Substitutions in a helical minibinder against an OmpH-like outer membrane protein from Roseovarius

Target sequence: MTYRSLVLASAFAVSLLGATAPQTTVAQEQEAPVKIAVVNIDQVIAQSAAGAALGEKLNAFQEEAQGQVAEQQKYIQDLRQKISDGVNSEDQAQLVNLRKQFEDATVQLRRFSDDKQREAQKIRAEGMQEIQKQFDPVFTAIQEEFNYDLILNKQTGVVLLVGERVDITQMVIDRLQ

Starting binder sequence: SRYDELFDYYFDLQDKYEKLLKQMFENNKAGANGEISNFDYDRENEALQEAIDAVKAQMDQALEDLEEEAKILARKQ

This is the structural model for those sequences.
């Protein structure tokens, strides 16, 4: 779409025989050029208060889960030591029992660790979804205030260059605080 | 003994598995707190998941072998 502007320029109006009429340049009304913004959604999420809170939640979850894993690992290591110490003992029934306890404990620890890792991924995914739901009113407000026609995500491999004038990433971050 | 060899092998696999899970936890945290992009998070998460799945398959086989060996030892008593 071609933008043109015609400005009415007044020339001196001759009321006597030598006067030159004003030259009027009429600004032709045109639709404004399409106004586009680009936002780095990943950066907005990561630098938002909600992103920081999600990171802290995942850190606390990890610390609790790792503490429980460490306790169970110690229990398994103690069983391994008892089995090793008891290889030549008179009580072979106890050795069979210790081997069964070791096998059961290793299965239990693996299931616990798998469940905790899946839960962490779920916490992250749900937290990211909730953060994205906070974006709609911010984008609506920015669109209304600045009259953007299109707001694009800065997608790696698709967006090669972003000028400072169109990059609204920091403004979006500031409004989510 | 065969049981002791399988025992040691399973324990080595368990150590590797737990180390991979620790790396996965760190990747989840880094992705959420902005230390890495979501693109890099997804790539690292996929690579770690593939390594975890491979170690779990090895652990499953090793545990099955351990359980069979325990049955053999029990029959000899």
């Amino acid at each position: 779409m071609t933008y043109r502007s015609l400005v009415l320029a007044s020339a001196f109006a001759v009321s006597l025989l030598g006067a030159t009429a004003p030259q009027t340049t009429v600004a032709q009304e045109q639709e404004a050029p399409v106004k586009i913004a680009v936002v780095n959604i990943d950066q907005v999420i990561a630098q938002s208060a909600a992103g920081a809170a999600l990171g802290e939640k995942l850190n606390a979850f990890q610390e609790e889960a790792q503490g429980q894993v460490a306790e169970q690992q110690k229990y398994i290591q103690d069983l391994r030591q008892k089995i090793s110490d008891g290889v030549n003992s008179e009580d072979q029934a106890q050795l069979v029992n210790l081997r069964k306890q070791f096998e059961d404990a290793t299965v239990q620890l693996r299931r616990f660790s798998d469940d905790k890792q899946r839960e962490a991924q779920k916490i992250r995914a749900e937290g990211m979804q909730e953060i994205q739901k906070q974006f709609d009113p911010v984008f609506t407000a920015i669109q209304e205030e600045f009259n953007y026609d299109l707001i694009l995500n800065k997608q790696t491999g698709v967006v090669l260059l972003v000028g400072e004038r169109v990059d609204i990433t920091q403004m979006v971050i500031d409004r989510l605080q | 003994s065969r049981y002791d060899e399988l025992f040691d092998y399973y324990f080595d696999l368990q150590d590797k598995y737990e180390k991979l899970l620790k790396q996965m936890f760190e990747n989840n945290k880094a992705g959420a707190n902005g230390e890495i992009s979501n693109f890099d998070y997804d790539r690292e998460n996929e690579a770690l998941q593939e390594a975890i799945d491979a170690v779990k398959a090895q652990m499953d086989q090793a545990l099955e072998d351990l359980e069979e060996e325990a049955k053999i030892l029990a029959r000899k008593q």

The site is largely helical. Binder helix 1 lies along a hydrophobic patch around target Ile83 and Phe102, bordered by Arg80 and Arg99, and continues toward target Asn59 and Gln62. Helix 2 meets a polar stretch containing target Arg110, Asp114, Gln121 and Arg124.

All structures and outcomes are computed rather than measured, with each substitution's effect inferred from how a model scores the predicted interface. Each mutant is made from the best design so far, the incumbent, and its substitution is kept only if it scores higher.

Mutant 1. p.Gln77Met alters the binder's last residue, which touches and hydrogen-bonds to target Gln92. Computed binding is essentially unchanged. Methionine only grazes Gln92, so this terminal hydrogen bond appears dispensable.

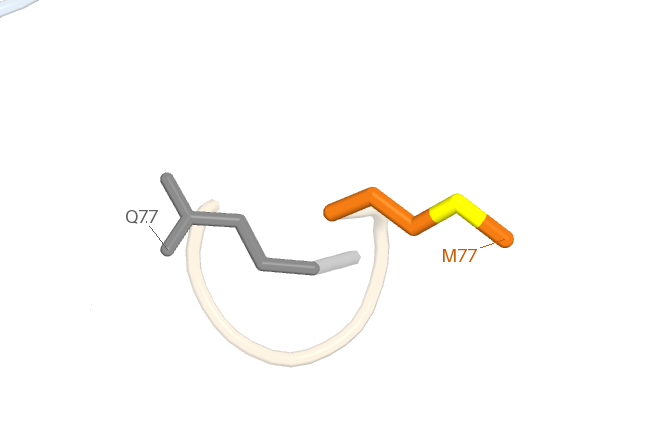
p.Gln77Met, with no target residue close enough to draw; close-ups show the old side chain in gray, the new in orange and target residues in blue. Dashes in these pictures mark polar contacts in a single prediction; the text follows the consensus of the predictions, so the two can differ.

Mutant 2. p.Phe11Glu replaces a helix 1 ring that rests on target Gln77 and Arg80. The mutant scores level with the incumbent. Glutamate still lies against Arg80 and adds a salt bridge to it, which may compensate for the missing ring.

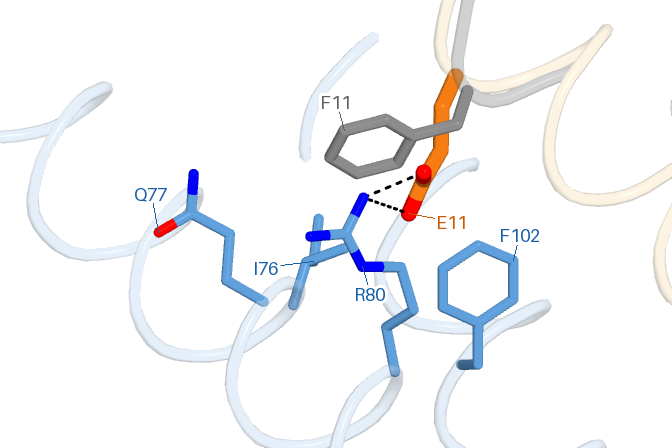
p.Phe11Glu with target Ile76, Gln77, Arg80 and Phe102.

Mutant 3. p.Tyr3Lys removes a tyrosine near the start of helix 1 that leans on target Arg99. The mutant is superior by the score and becomes the incumbent. Lysine only brushes target Ser84, Val87 and Arg99, so its own contacts do not explain the result. Small adjustments elsewhere may contribute: binder Ala70 reaches Arg99 and binder Lys56 gains a backbone hydrogen bond with target Arg110, although binder Leu63 leaves target Glu103.

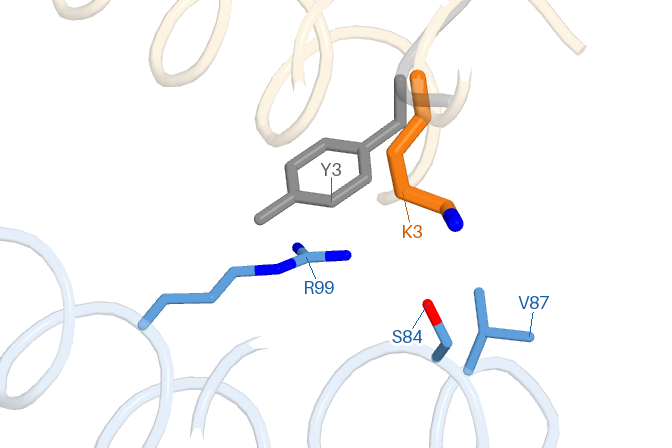
p.Tyr3Lys with target Ser84, Val87 and Arg99.

Mutant 4. p.Phe7Ile changes the helix 1 residue seated against target Arg80, Ile83 and Phe102. Computed binding goes down. Isoleucine keeps Ile83 and Phe102 and touches Arg99, but loses Arg80, and the distant hydrogen bond from binder Asn38 to target Arg124 disappears. A shorter, branched side chain probably fills this patch less well than a flat ring.

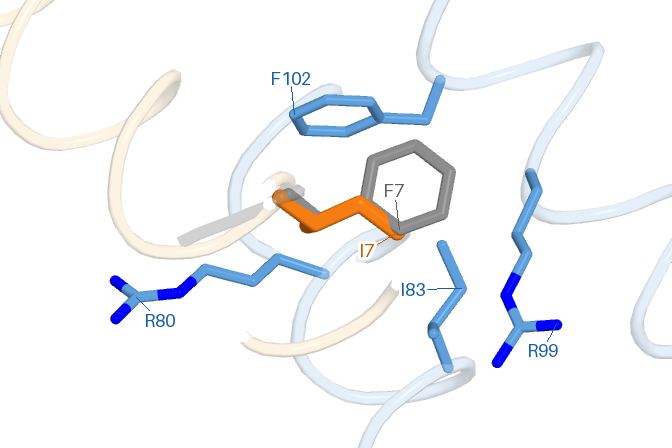
p.Phe7Ile with target Arg80, Ile83, Arg99 and Phe102.

Mutant 5. p.Glu18Lys reverses a charge midway along helix 1, where glutamate contacts target Val69 and hydrogen-bonds to Ser113. The score hardly moves. Lysine bonds to target Gln73 instead; these neutral polar partners plausibly accommodate either charge.

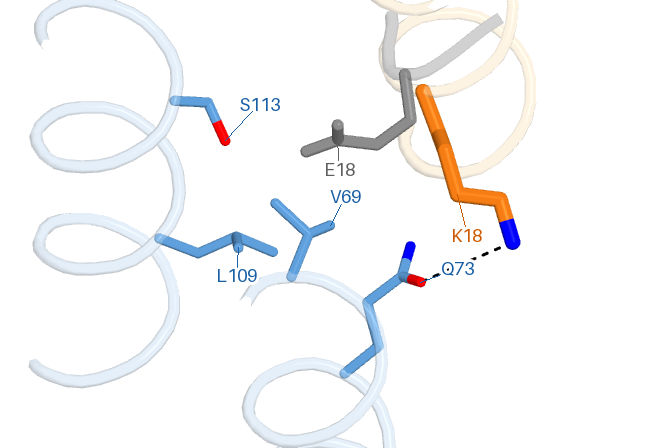
p.Glu18Lys with target Val69, Gln73, Leu109 and Ser113.

Mutant 6. p.Glu18Asp shortens the same glutamate, which reaches target Val69 and Ser113, while keeping its charge. There is no predicted gain or loss. Aspartate also hydrogen-bonds to Gln73, suggesting that the bond to Ser113 is replaceable.

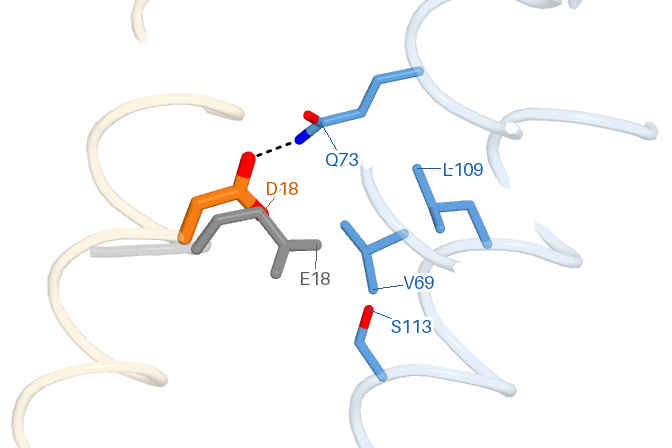
p.Glu18Asp with target Val69, Gln73, Leu109 and Ser113.

Mutant 7. p.Tyr17Leu replaces a helix 1 tyrosine that lies on target Arg110 and Ser113 and hydrogen-bonds to Asp114 and the Arg110 backbone. Mutant and incumbent score about equally. Leucine makes only a glancing contact with Ser113. New packing by binder Gln14 on target Gln73 and Leu109, and by binder Lys22 on target Gln66, may offset what the tyrosine supplied.

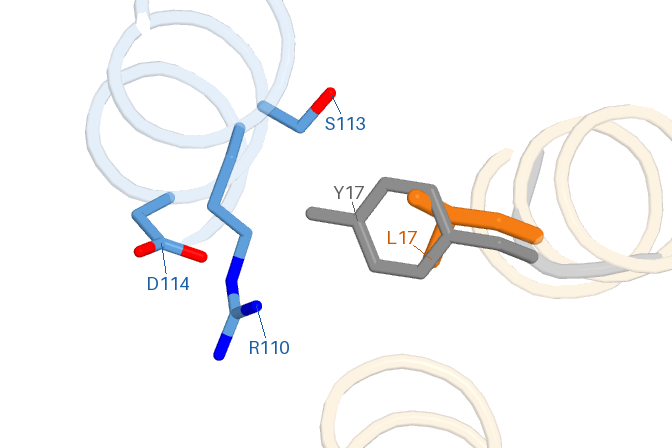
p.Tyr17Leu with target Arg110, Ser113 and Asp114.

Mutant 8. p.Lys29Arg exchanges basic residues late in helix 1, where lysine touches target Leu58 and Asn59 and hydrogen-bonds to Asn59 and Gln62. Predicted binding holds steady. Arginine rests on target Gly55 and Asn59 without those bonds, which therefore seem to contribute little.

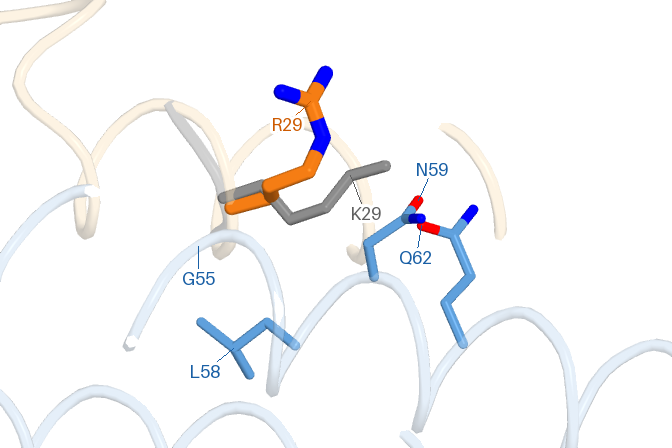
p.Lys29Arg with target Gly55, Leu58, Asn59 and Gln62.

Mutant 9. p.Lys29Leu removes both the charge and the group that bonds to target Asn59 and Gln62. This mutant ties with the incumbent. Leucine sits against Gln62, and the binder adopts a different pose. A positive charge appears unnecessary here, although the altered pose complicates the comparison.

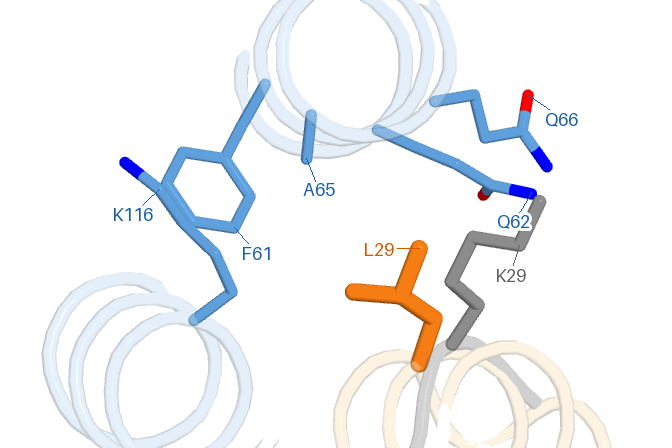
p.Lys29Leu with target Phe61, Gln62, Ala65, Gln66 and Lys116.

Mutant 10. p.Glu26Asn neutralizes a helix 1 residue that only skims target Gln62 in the incumbent. The change is neutral by the score. Asparagine is just as peripheral, so there is probably little interaction to alter.

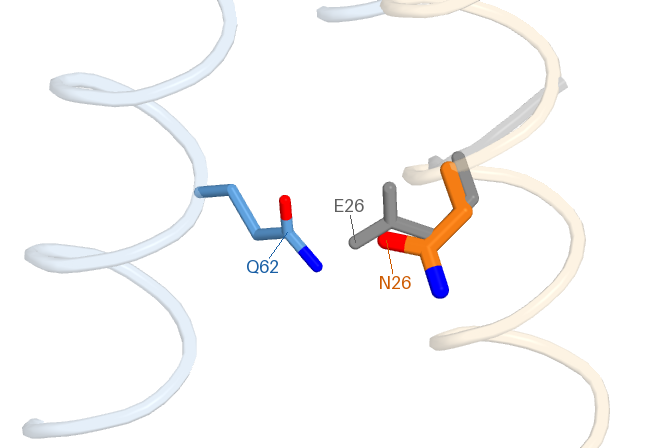
p.Glu26Asn with target Gln62.

Mutant 11. p.Phe11Met puts a flexible hydrophobic chain in place of a ring that now contacts target Ile76, Gln77, Arg80 and Phe102. The substitution is predicted to diminish binding. Methionine retains Ile76 and Phe102 but leaves Gln77 and Arg80, and binder Phe7 loses target Ile83. Since glutamate is tolerated here, engaging Arg80, through either a ring or a salt bridge, may matter more than hydrophobicity.

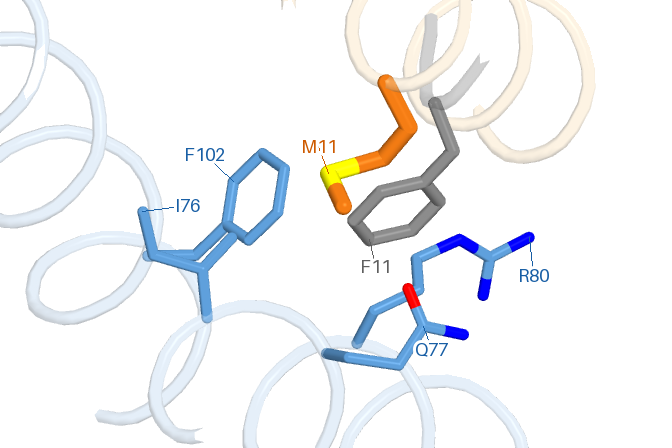
p.Phe11Met with target Ile76, Gln77, Arg80 and Phe102.

Mutant 12. p.Asn28Lys lengthens and charges a helix 1 residue that lies against target Gln121. The result is a large predicted loss. The model cannot place the binder with confidence, so no new contacts can be assigned. Crowding, or repulsion from nearby target Arg124, is a possible cause.

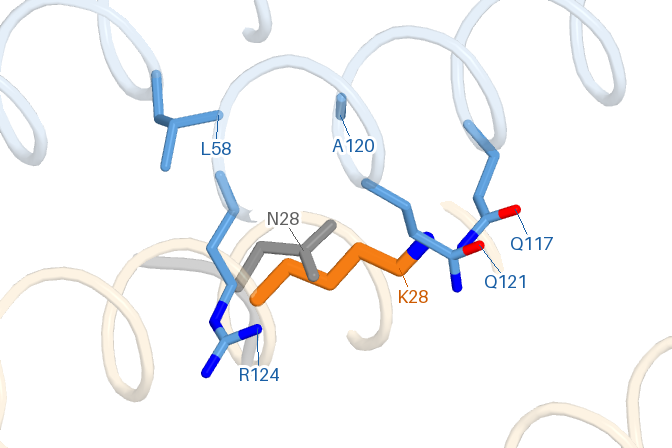
p.Asn28Lys laid onto the incumbent's pose, with target Leu58, Gln117, Ala120, Gln121 and Arg124.

Mutant 13. p.Phe7Arg introduces a positive charge where phenylalanine meets target Arg80, Ile83 and Phe102. The mutant scores far below the incumbent, and no reliable binding arrangement emerges. A cation is probably ill suited to a hydrophobic patch bordered by arginines. Together with the isoleucine result, this points to a preference for an uncharged ring.

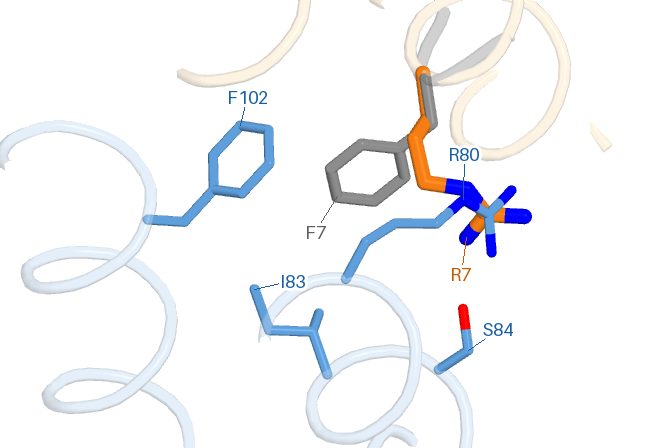
p.Phe7Arg laid onto the incumbent's pose, with target Arg80, Ile83, Ser84 and Phe102.

Mutant 14. p.Met59Gln places an amide in helix 2, where methionine lies against target Arg110. Computed binding goes up, and this mutant takes over as incumbent, retaining Lys3. Glutamine hydrogen-bonds to Arg110, whose guanidinium group likely suits an amide oxygen better than a thioether. The pose also shifts. Binder Asp4 forms a salt bridge with target Arg99, and binder Phe7 gains target Arg99 and Glu103, while binder Asp8 loses its bridge to target Arg80 and binder Phe11 leaves target Ile76 and Gln77. The benefit may thus extend beyond the new bond.

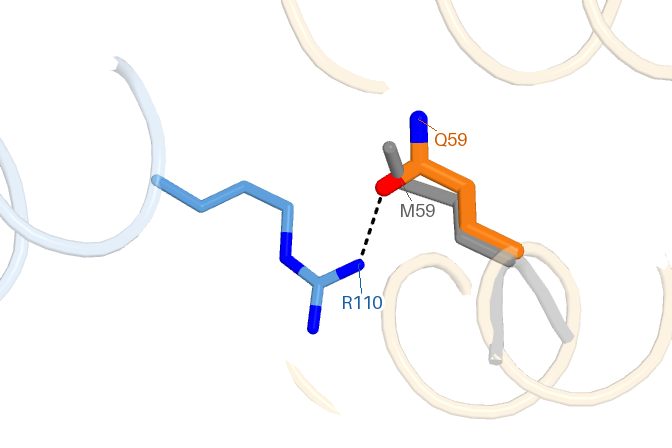
p.Met59Gln with target Arg110.

Mutant 15. p.Phe39Ala truncates a helix 2 ring that has only fleeting contact with target Asp42, Gln155 and Thr156. The mutant is inferior by the score. Alanine makes no lasting contact, and the pose shifts: binder Asp4 and Phe7 leave target Arg99, while binder Phe7 and Asp8 return to target Arg80. The ring may help position the binder despite contributing little directly.

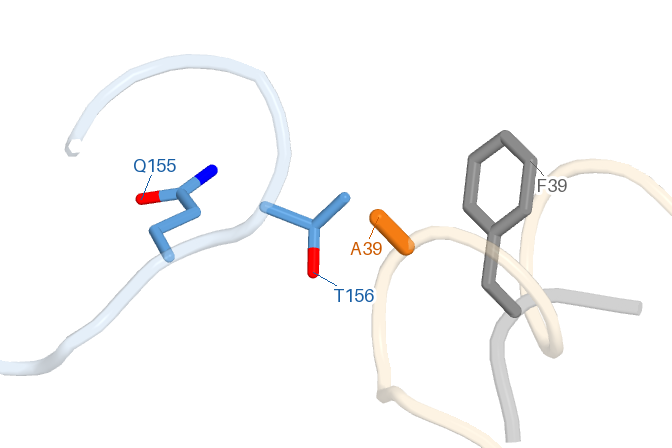
p.Phe39Ala with target Gln155 and Thr156.

Mutant 16. p.Glu18Met makes position 18 hydrophobic; in the current pose, its glutamate rests on target Gln73. The score stays about where it was. Methionine contacts Gln73 and target Leu109, while binder Tyr17 loses Leu109, so one contact may simply replace another.

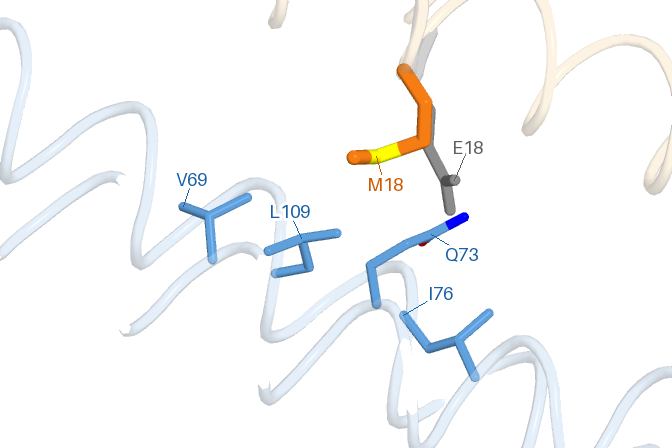
p.Glu18Met with target Val69, Gln73, Ile76 and Leu109.

Mutant 17. p.Gly34His adds a side chain in the loop between the binder's helices, where glycine has no persistent target contact. The substitution is predicted to boost binding and is kept. Histidine settles against target Ala46 and Gly51 and hydrogen-bonds to the Gly51 backbone. These small residues probably leave room for a ring to approach the main chain and extend the interface. Elsewhere, binder Glu18 gains a hydrogen bond to target Gln73, and binder Asn28 loses one to target Gln62.

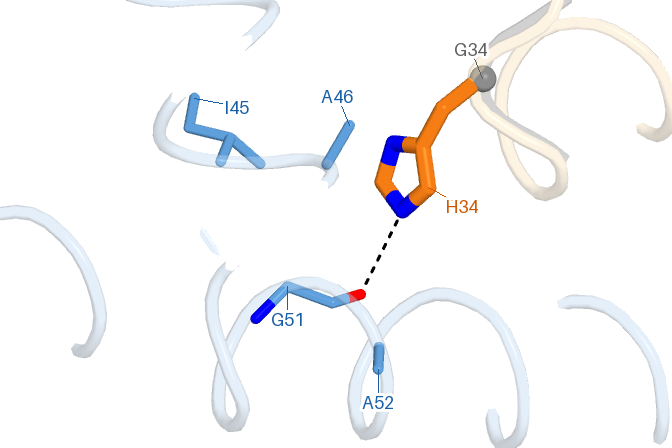
p.Gly34His with target Ile45, Ala46, Gly51 and Ala52.

The best design overall is p.Tyr3Lys+p.Gly34His+p.Met59Gln, which scores far above the starting binder and has a confidently predicted interface.

Final binder sequence: SRKDELFDYYFDLQDKYEKLLKQMFENNKAGANHEISNFDYDRENEALQEAIDAVKAQQDQALEDLEEEAKILARKQ

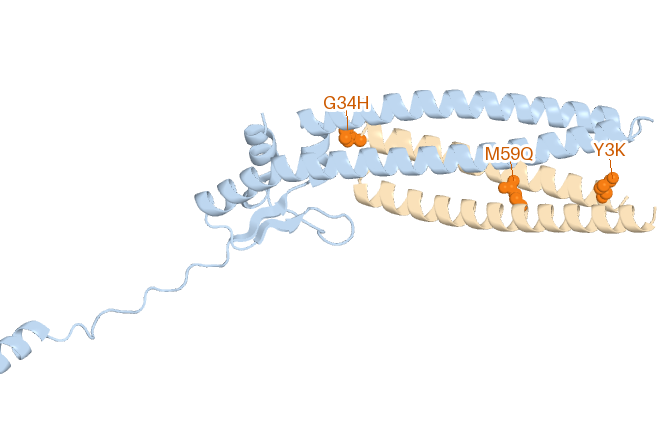
The final complex, with the target in pale blue, the binder in pale orange and side chains that differ from the start as orange spheres.

The predictions favor a binder that covers the hydrophobic patch at target Ile83 and Phe102 and offers oxygen-bearing side chains to the target's arginines. Binder position 7 is best served by phenylalanine, and position 11 by a residue that engages target Arg80, either phenylalanine or glutamate. Glutamine at 59 is preferred to methionine beside target Arg110. In the final model, binder Asp4, Asp15, Asp42 and Asp60 also pair with target Arg99, Arg80, Arg124 and Arg110, respectively, and binder Lys56 with target Asp114, although these positions are not varied.

The predictions also favor histidine at binder position 34, against target Ala46 and Gly51, retention of binder Phe39, and, for less clear reasons, lysine over tyrosine at 3. Binder positions 17, 18, 26, 29 and 77 tolerate the replacements tried. The computed results argue most strongly against arginine at 7 and lysine at 28, and also against isoleucine at 7, methionine at 11 and alanine at 39.